Client: My target is a DUF1330 domain-containing protein from Alphaproteobacteria: MPAYMVILAEINDPAAFRCYALKAAKLITEFGGEYIVRGIGESECLEGDWPDTTRLVISKWPSMATARAFWHSEAYAEIKKLRQGNATVRVRLIEGIEDL

The starting binder is this nanobody: QVQLQESGGGLVQAGGSLRLSCTTSGFISDSNIMSWFRQAPGEEREFVGEIKWRDGSTRYADSVKGRFTISRDNAKNTFYLQMNSLKTEDTAVYYCARLIAFDYDPEDPEVYYPWGQGTQVTVSS

The two are predicted to dock like this:
Amino acid sequence: MPAYMVILAEINDPAAFRCYALKAAKLITEFGGEYIVRGIGESECLEGDWPDTTRLVISKWPSMATARAFWHSEAYAEIKKLRQGNATVRVRLIEGIEDL
Amino acid sequence: QVQLQESGGGLVQAGGSLRLSCTTSGFISDSNIMSWFRQAPGEEREFVGEIKWRDGSTRYADSVKGRFTISRDNAKNTFYLQMNSLKTEDTAVYYCARLIAFDYDPEDPEVYYPWGQGTQVTVSS
Repeated sequence: MPAYMVILAEINDPAAFRCYALKAAKLITEFGGEYIVRGIGESECLEGDWPDTTRLVISKWPSMATARAFWHSEAYAEIKKLRQGNATVRVRLIEGIEDL
Repeated sequence: QVQLQESGGGLVQAGGSLRLSCTTSGFISDSNIMSWFRQAPGEEREFVGEIKWRDGSTRYADSVKGRFTISRDNAKNTFYLQMNSLKTEDTAVYYCARLIAFDYDPEDPEVYYPWGQGTQVTVSS
């Protein structure tokens, strides 16, 4: 069963956040994750109050276990420090349905 | 994990041609963008061109446009850099790499992982 890591981010300092973002992208790839929504394409708020400043990022993982291994890794714990004060994030890990 | 290996480098006379290969050891998805970079001694890695795995579309740096062509062979998990009309300023170590951070400048080497180990191209006058 695939897993999805869904991230809502308010980025306060994009230049400072870049260092975190690049290191995280590399580590995610090393653990077998893949970005499937990166928050850089066309988007529309079709209903409700969803601020344009809220960035949505989604990564796909082979399993909940693989995604947890990344999230709780010592390497990610160090990388996560780089985003302190630079962004406010909410992260949810969700089990998906069978791969198509 | 995907691993990348370049081959096909060597010594060639100015005006000549070479074809480089980048073989991948793991799965390459249709969403991937694969690129060639080069690095001359004392310089930073410079973007050469990219290929989108989905449809084979390509883009090139101005310095090589019209002389270099990128292509792929999905059956062999391989993509190529065909270099024609080579100049001495094309002398460099050539690398292949996979784009992993799409929301930043795709010509910035920092947005790529993994990298191949590189293959030397030397263009003599």

Where does it sit?

Consultant: Against a helical stretch of the target from Arg18 to Glu30, with Glu34, Tyr35 and Arg55 on strands and Arg38 and Ile40 in a loop. Nanobody numbering is sequential. Every structure and effect here comes from computational prediction, not measurement.

Client: Is Y113N predicted to bind more strongly or more weakly than the start?

Consultant: Tyr113 in CDR3 rests on target Lys26, Thr29 and Glu30 and hydrogen-bonds to Glu30. The mutant is predicted to be far weaker, with no reliable pose. Asparagine is probably too small to cover that helix surface.

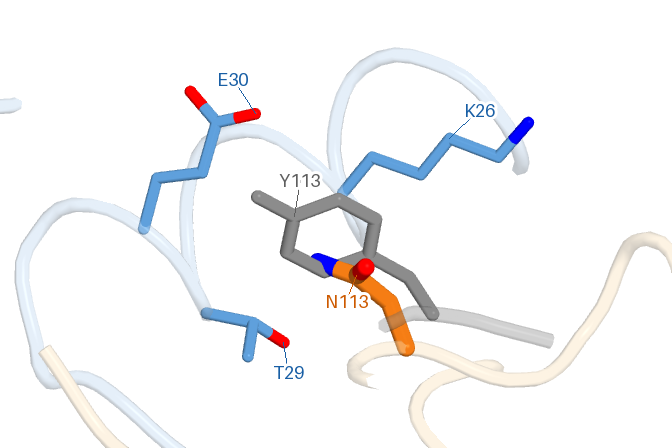
Y113N is shown with the old side chain gray, the new one orange, and target Lys26, Thr29 and Glu30 blue. Only one of the repeated predictions is pictured each time, with dashes for its possible hydrogen bonds; some don't hold up in repeat predictions, and the text doesn't count them.

Client: Does N32H reduce predicted affinity?

Consultant: Asn32 in CDR1 only grazes target Glu34. Predicted affinity rises, making this mutant the current lead. His32 hydrogen-bonds to Glu34, perhaps because its ring places a donor closer to the acid. Binder Gln1 and Val111 also settle against target Glu30 and Leu22, respectively.

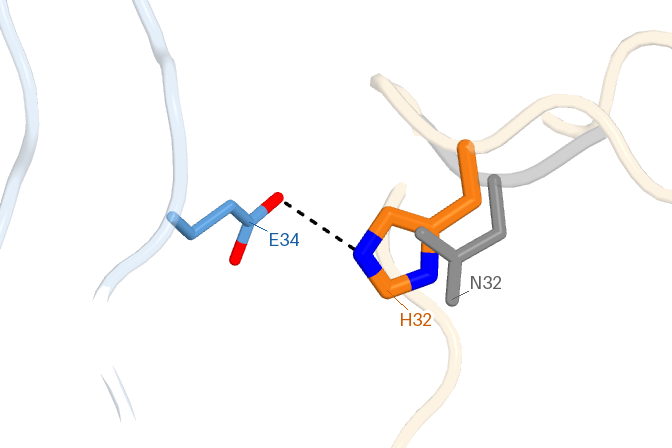
N32H is shown beside target Glu34.

Client: Is S31D+D103S expected to bind more strongly than the current lead?

Consultant: Binder Ser31 hydrogen-bonds to target Glu34 and, through backbone, Arg38. Binder Asp103 touches target Ile40 and salt-bridges to Arg55. Expected binding is much weaker, and no convincing pose emerges. An acid at 31 may repel Glu34, though neither mutation is isolated.

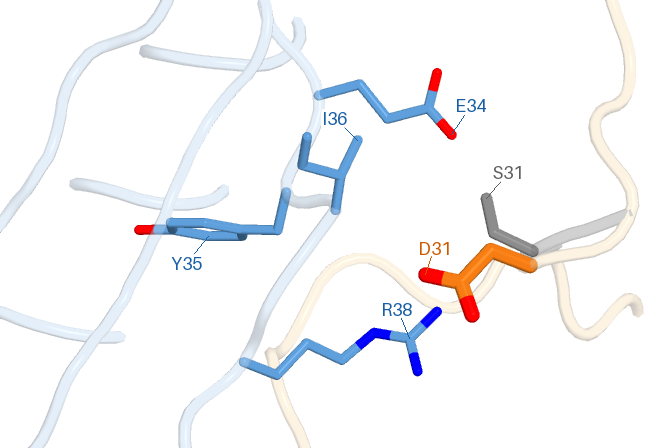
S31D is overlaid on the earlier pose near target Glu34 and Arg38.

Client: How would you characterise A101I+F102E?

Consultant: In CDR3, Ala101 brushes target Leu22 and Ala25, while Phe102 lies against target Arg38. The effect is unfavourable: modelled binding suffers. Ile101 reaches target Ala21, Glu102 meets target Ile40, and binder Tyr104 leaves Leu22. Losing the aromatic ring against arginine may be the cost.

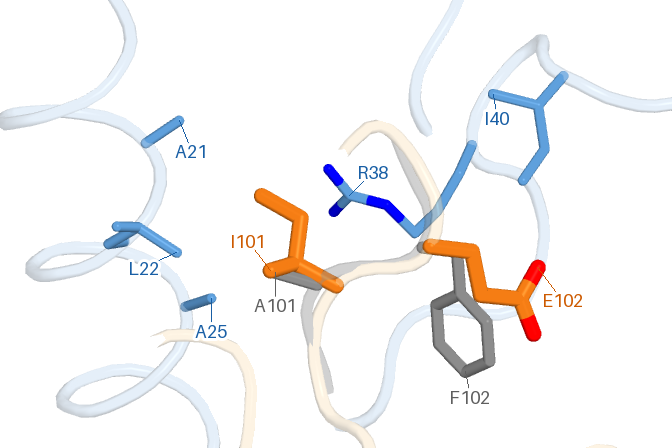
A101I+F102E is shown with target Ala21, Arg38 and Ile40.

Client: Is S29D+S31W+F102L a stronger or weaker binder in the predictions?

Consultant: Binder Ser29 skims target Glu34, Ser31 bonds to target Glu34 and Arg38, and Phe102 leans on Arg38. It is predicted to be weaker. Leu102 still meets Arg38 and Trp31 still bonds to Glu34, but the backbone bond to Arg38 goes. Asp29 also puts negative charge near Glu34, plausibly adding repulsion.

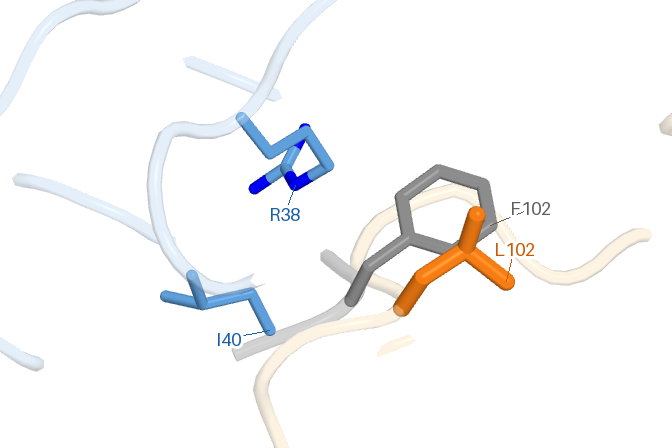
F102L is shown beside target Arg38 and Ile40.

Client: Does V111Y lower computed affinity?

Consultant: Binder Val111 sits against target Leu22. Computed affinity drops sharply, and the nanobody cannot be placed with confidence. Tyrosine may be too bulky for that space.

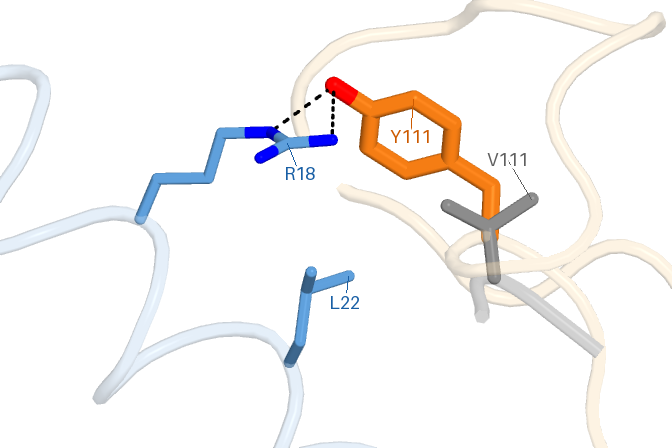
V111Y is shown near target Arg18 and Leu22.

Client: Is D103T predicted to bind more strongly than the current lead?

Consultant: Binder Asp103 contacts target Ile40 and pairs with Arg55. The prediction is far weaker binding, with no dependable pose. The charge is gone, but threonine's branching next to the backbone could also distort the loop, so the salt bridge need not be the explanation.

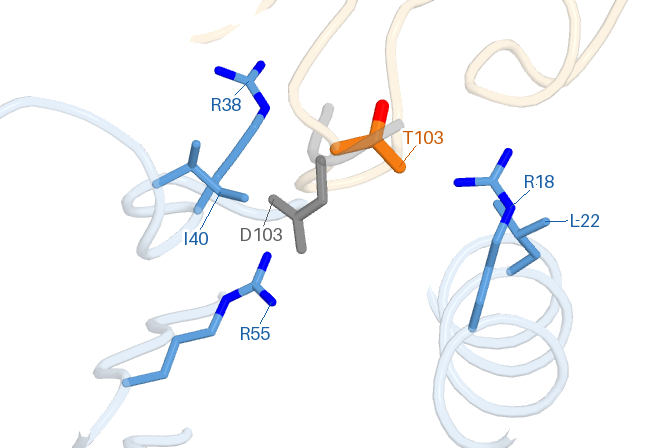
D103T is shown with target Ile40 and Arg55.

Client: What is the effect of S29T+R98T+Y104W?

Consultant: Binder Ser29 and Arg98 lightly touch target Glu34 and Thr29, respectively, while Tyr104 lies on target Arg18, Ala21 and Leu22. Modelled binding suffers badly, leaving no trustworthy pose. Tryptophan might crowd the helix, but any of these mutations could be responsible.

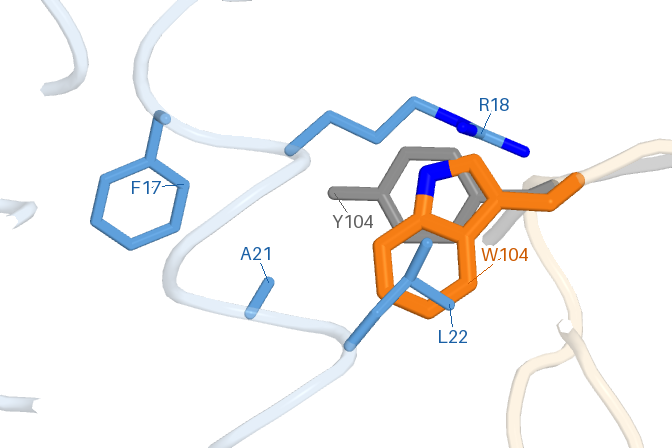
Y104W is shown against target Arg18, Ala21 and Leu22.

Client: Does A101G+V111N come out stronger or weaker?

Consultant: Binder Ala101 just reaches target Leu22 and Ala25, and Val111 rests on Leu22. Predicted binding is weaker. Gly101 grazes target Leu22 and Arg38, and Asn111 hydrogen-bonds to target Arg18. Binder Tyr104 loses its packing on Arg18, Glu110 its packing on Leu22, and His32 its bond to target Glu34. The new polar contact apparently cannot repay those losses.

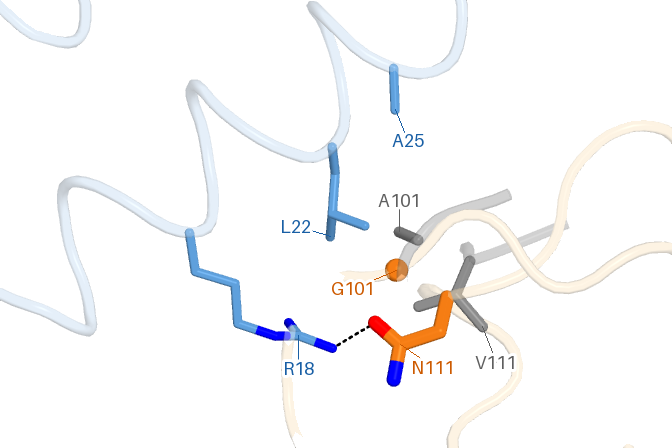
A101G+V111N is shown with target Arg18, Leu22 and Ala25.

Client: Does Y113L reduce expected affinity?

Consultant: Binder Tyr113 spans target Lys26, Thr29 and Glu30. Expected affinity falls steeply, with no credible pose. Hydrophobicity alone seems insufficient, as leucine lacks both the broad ring and the hydroxyl that can bond to Glu30.

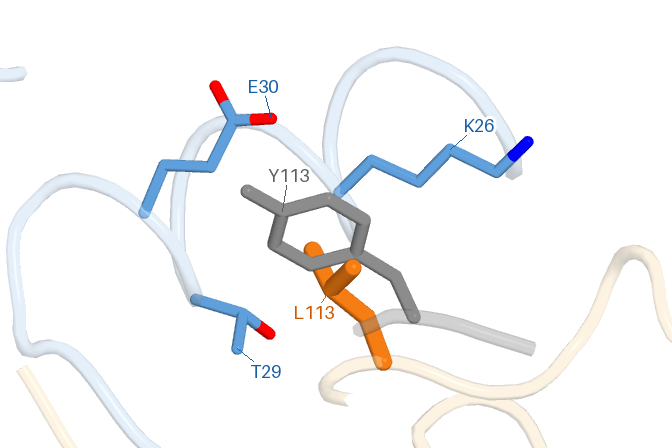
Y113L is shown beside target Lys26, Thr29 and Glu30.

Client: Is D103E+E110S modelled as a stronger binder than the current lead?

Consultant: Binder Asp103 meets target Ile40 and Arg55, while Glu110 salt-bridges to target Arg18 and touches Leu22. It is modelled as weaker. Glu103 pairs with both arginines, Ser110 hardly reaches Leu22, and the pose shifts. Binder Phe102 gains target Ala21 and Val57, while Tyr104 loses Arg18 and Ala21. The rearranged charges may pull the loop out of place.

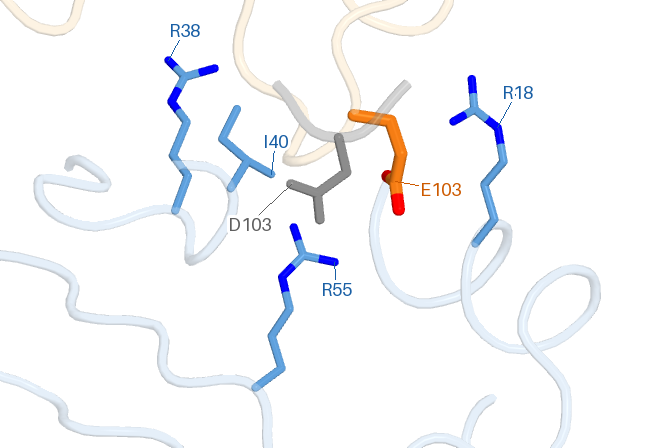
D103E is shown with target Arg18, Ile40 and Arg55.

Client: How does S29K+Y113W affect predicted binding?

Consultant: Binder Ser29 skims target Glu34, and Tyr113 covers the target helix, bonding to Glu30. Predicted binding suffers. Lys29 forms a salt bridge with Glu34, and Trp113 keeps the helix packing but lacks the hydrogen bond. Binder Gln1 and Val111 lose packing too. Together, these losses seem to outweigh the new charge pair.

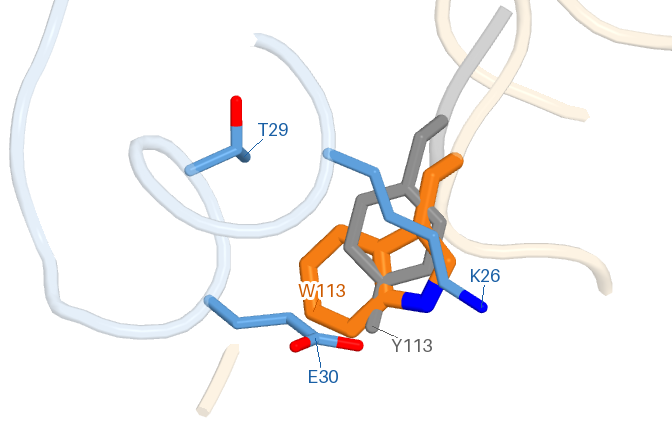
Y113W is shown against target Lys26, Thr29 and Glu30.

Client: Is A101I alone stronger or weaker?

Consultant: Binder Ala101 makes only glancing contact with target Leu22 and Ala25. Predicted binding is about on par with the current lead, which stays. Ile101 fits against target Ala21 and Ala25 without evident benefit. That points to F102E as the likely liability in the earlier pair.

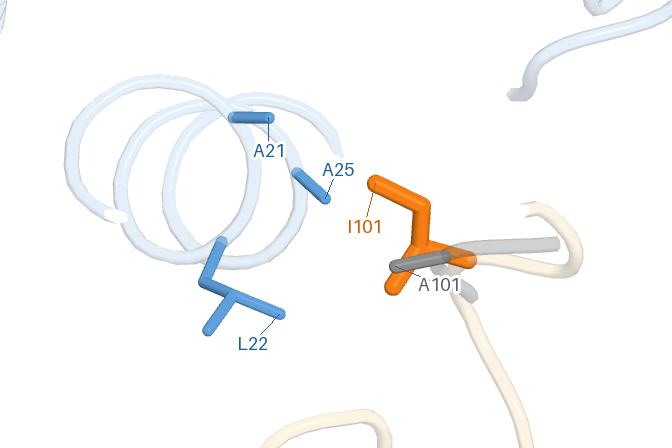
A101I is shown with target Ala21, Leu22 and Ala25.

Client: Does H32N+E110Y reduce computed affinity?

Consultant: Binder His32 bonds to target Glu34, and Glu110 engages target Arg18 and Leu22. Computed affinity is greatly reduced, and the pose is uncertain. This undoes the helpful histidine and swaps an acid facing arginine for a bulky neutral ring, so both mutations probably contribute.

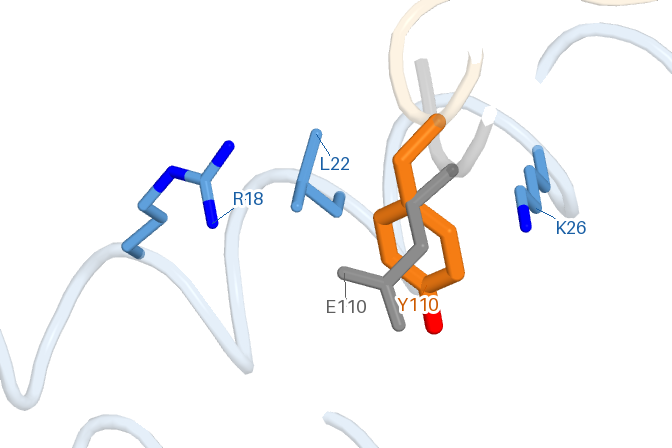
E110Y is shown near target Arg18, Leu22 and Lys26.

Client: Is H32Q+D103G+E107D expected to be a stronger binder?

Consultant: Binder His32 bonds to target Glu34, Asp103 meets target Ile40 and Arg55, and Glu107 has no consistent target contact. It is expected to be stronger and becomes the current lead, carrying all three mutations. Gln32 rests against Glu34, Gly103 merely brushes Ile40, and Asp107 still has no steady partner. Binder Ile100 gains target Thr29, while Tyr104 and Val111 lose target Leu22. These contacts do not explain the gain, though glycine might let the loop relax.

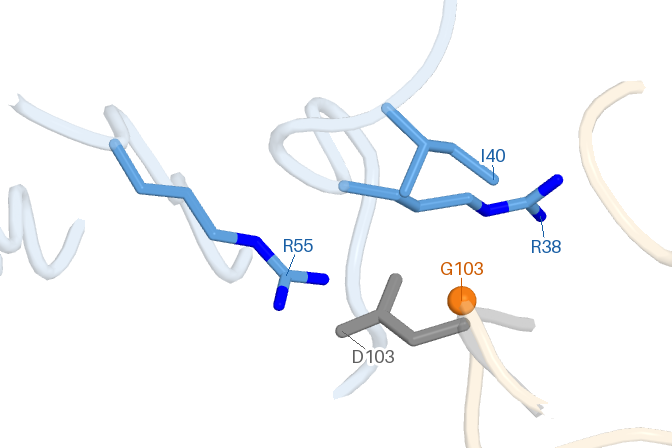
D103G is shown with target Arg38, Ile40 and Arg55.

Client: How would you describe the effect of Q32Y+I100Y+E110W?

Consultant: Binder Gln32 touches target Glu34, Ile100 nestles against target Ala25, Lys26 and Thr29, and Glu110 engages target Arg18 and Leu22. The predicted effect is very unfavourable, with no reliable placement. The large rings may overcrowd the interface, and a salt-bridging acid is lost, but their shares cannot be separated.

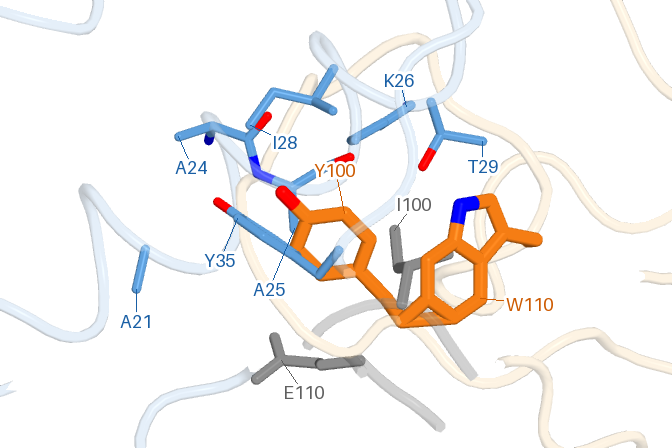
I100Y+E110W is overlaid on the earlier pose near target Ala25, Lys26 and Thr29.

Client: Is F102N+Y104Q stronger or weaker than the current lead?

Consultant: Binder Phe102 lies on target Tyr35 and Arg38, with a backbone hydrogen bond to Arg55, and Tyr104 covers target Arg18 and Ala21. Modelled binding is far weaker, without a convincing pose. Smaller amides probably cannot replace those aromatic surfaces.

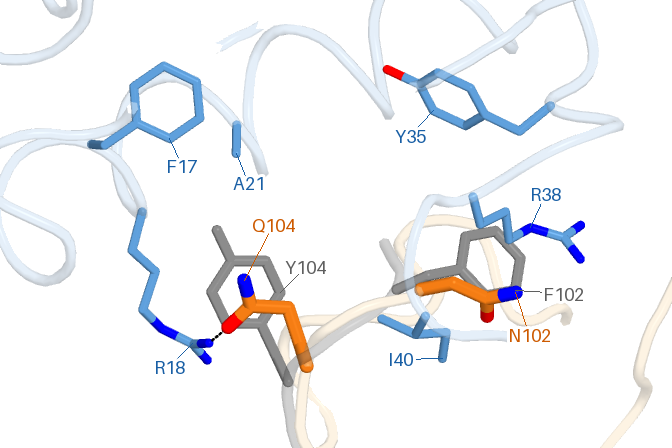
F102N+Y104Q is shown with target Arg18, Ala21, Tyr35 and Arg38.

Client: Does S31T+Q32H reduce predicted affinity?

Consultant: Binder Ser31 bonds to target Glu34 and Arg38, and Gln32 leans on Glu34. Predicted affinity rises, so this becomes the current lead. Thr31 keeps serine's bonds, His32 restores its hydrogen bond to Glu34, and binder Val111 regains target Leu22. That echoes N32H, although threonine may contribute too.

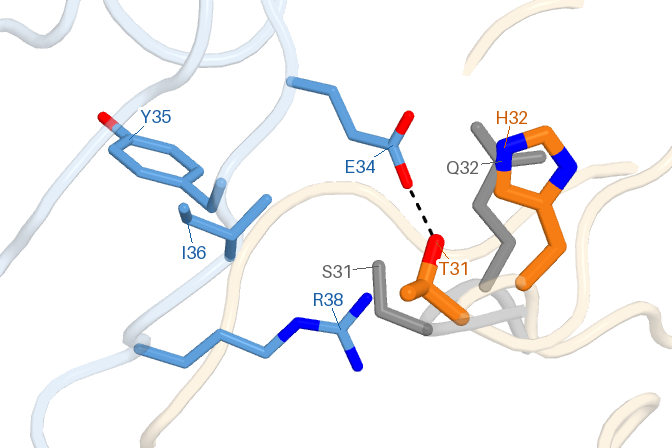
S31T+Q32H is shown beside target Glu34 and Arg38.

Client: Which design is best overall?

Consultant: The one carrying S31T+N32H+D103G+E107D relative to the start: QVQLQESGGGLVQAGGSLRLSCTTSGFISDTHIMSWFRQAPGEEREFVGEIKWRDGSTRYADSVKGRFTISRDNAKNTFYLQMNSLKTEDTAVYYCARLIAFGYDPDDPEVYYPWGQGTQVTVSS

It is predicted to bind far better than the start, with moderate confidence in the modelled interface.

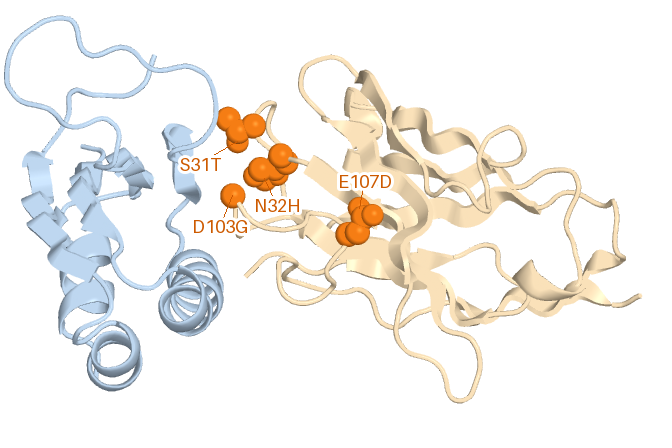
The final complex has the target pale blue, the binder pale orange, and side chains differing from the start as orange spheres.

Client: What does this target want from a binder?

Consultant: In CDR1, the predictions favour hydrogen-bond donors facing target Glu34: a small hydroxyl side chain at 31 and histidine at 32. In CDR3, they favour aliphatic Ile100 and Val111 against the target helix, Phe102 on target Tyr35, Arg38 and Ile40, and Tyr104 on target Arg18 and Ala21. Binder Tyr113 supplies both a ring for packing and a bond to target Glu30, while the acids Asp108 and Glu110 pair with target Arg18. Binder position 103 accepts glycine, at least alongside other mutations, and 101 tolerates isoleucine.

They disfavour asparagine or leucine at binder position 113, tyrosine at 111 and threonine at 103. Less certainly, because those mutations come in combinations, they argue against acids near target Glu34, polar replacements for Phe102 and Tyr104, and giving up Glu110.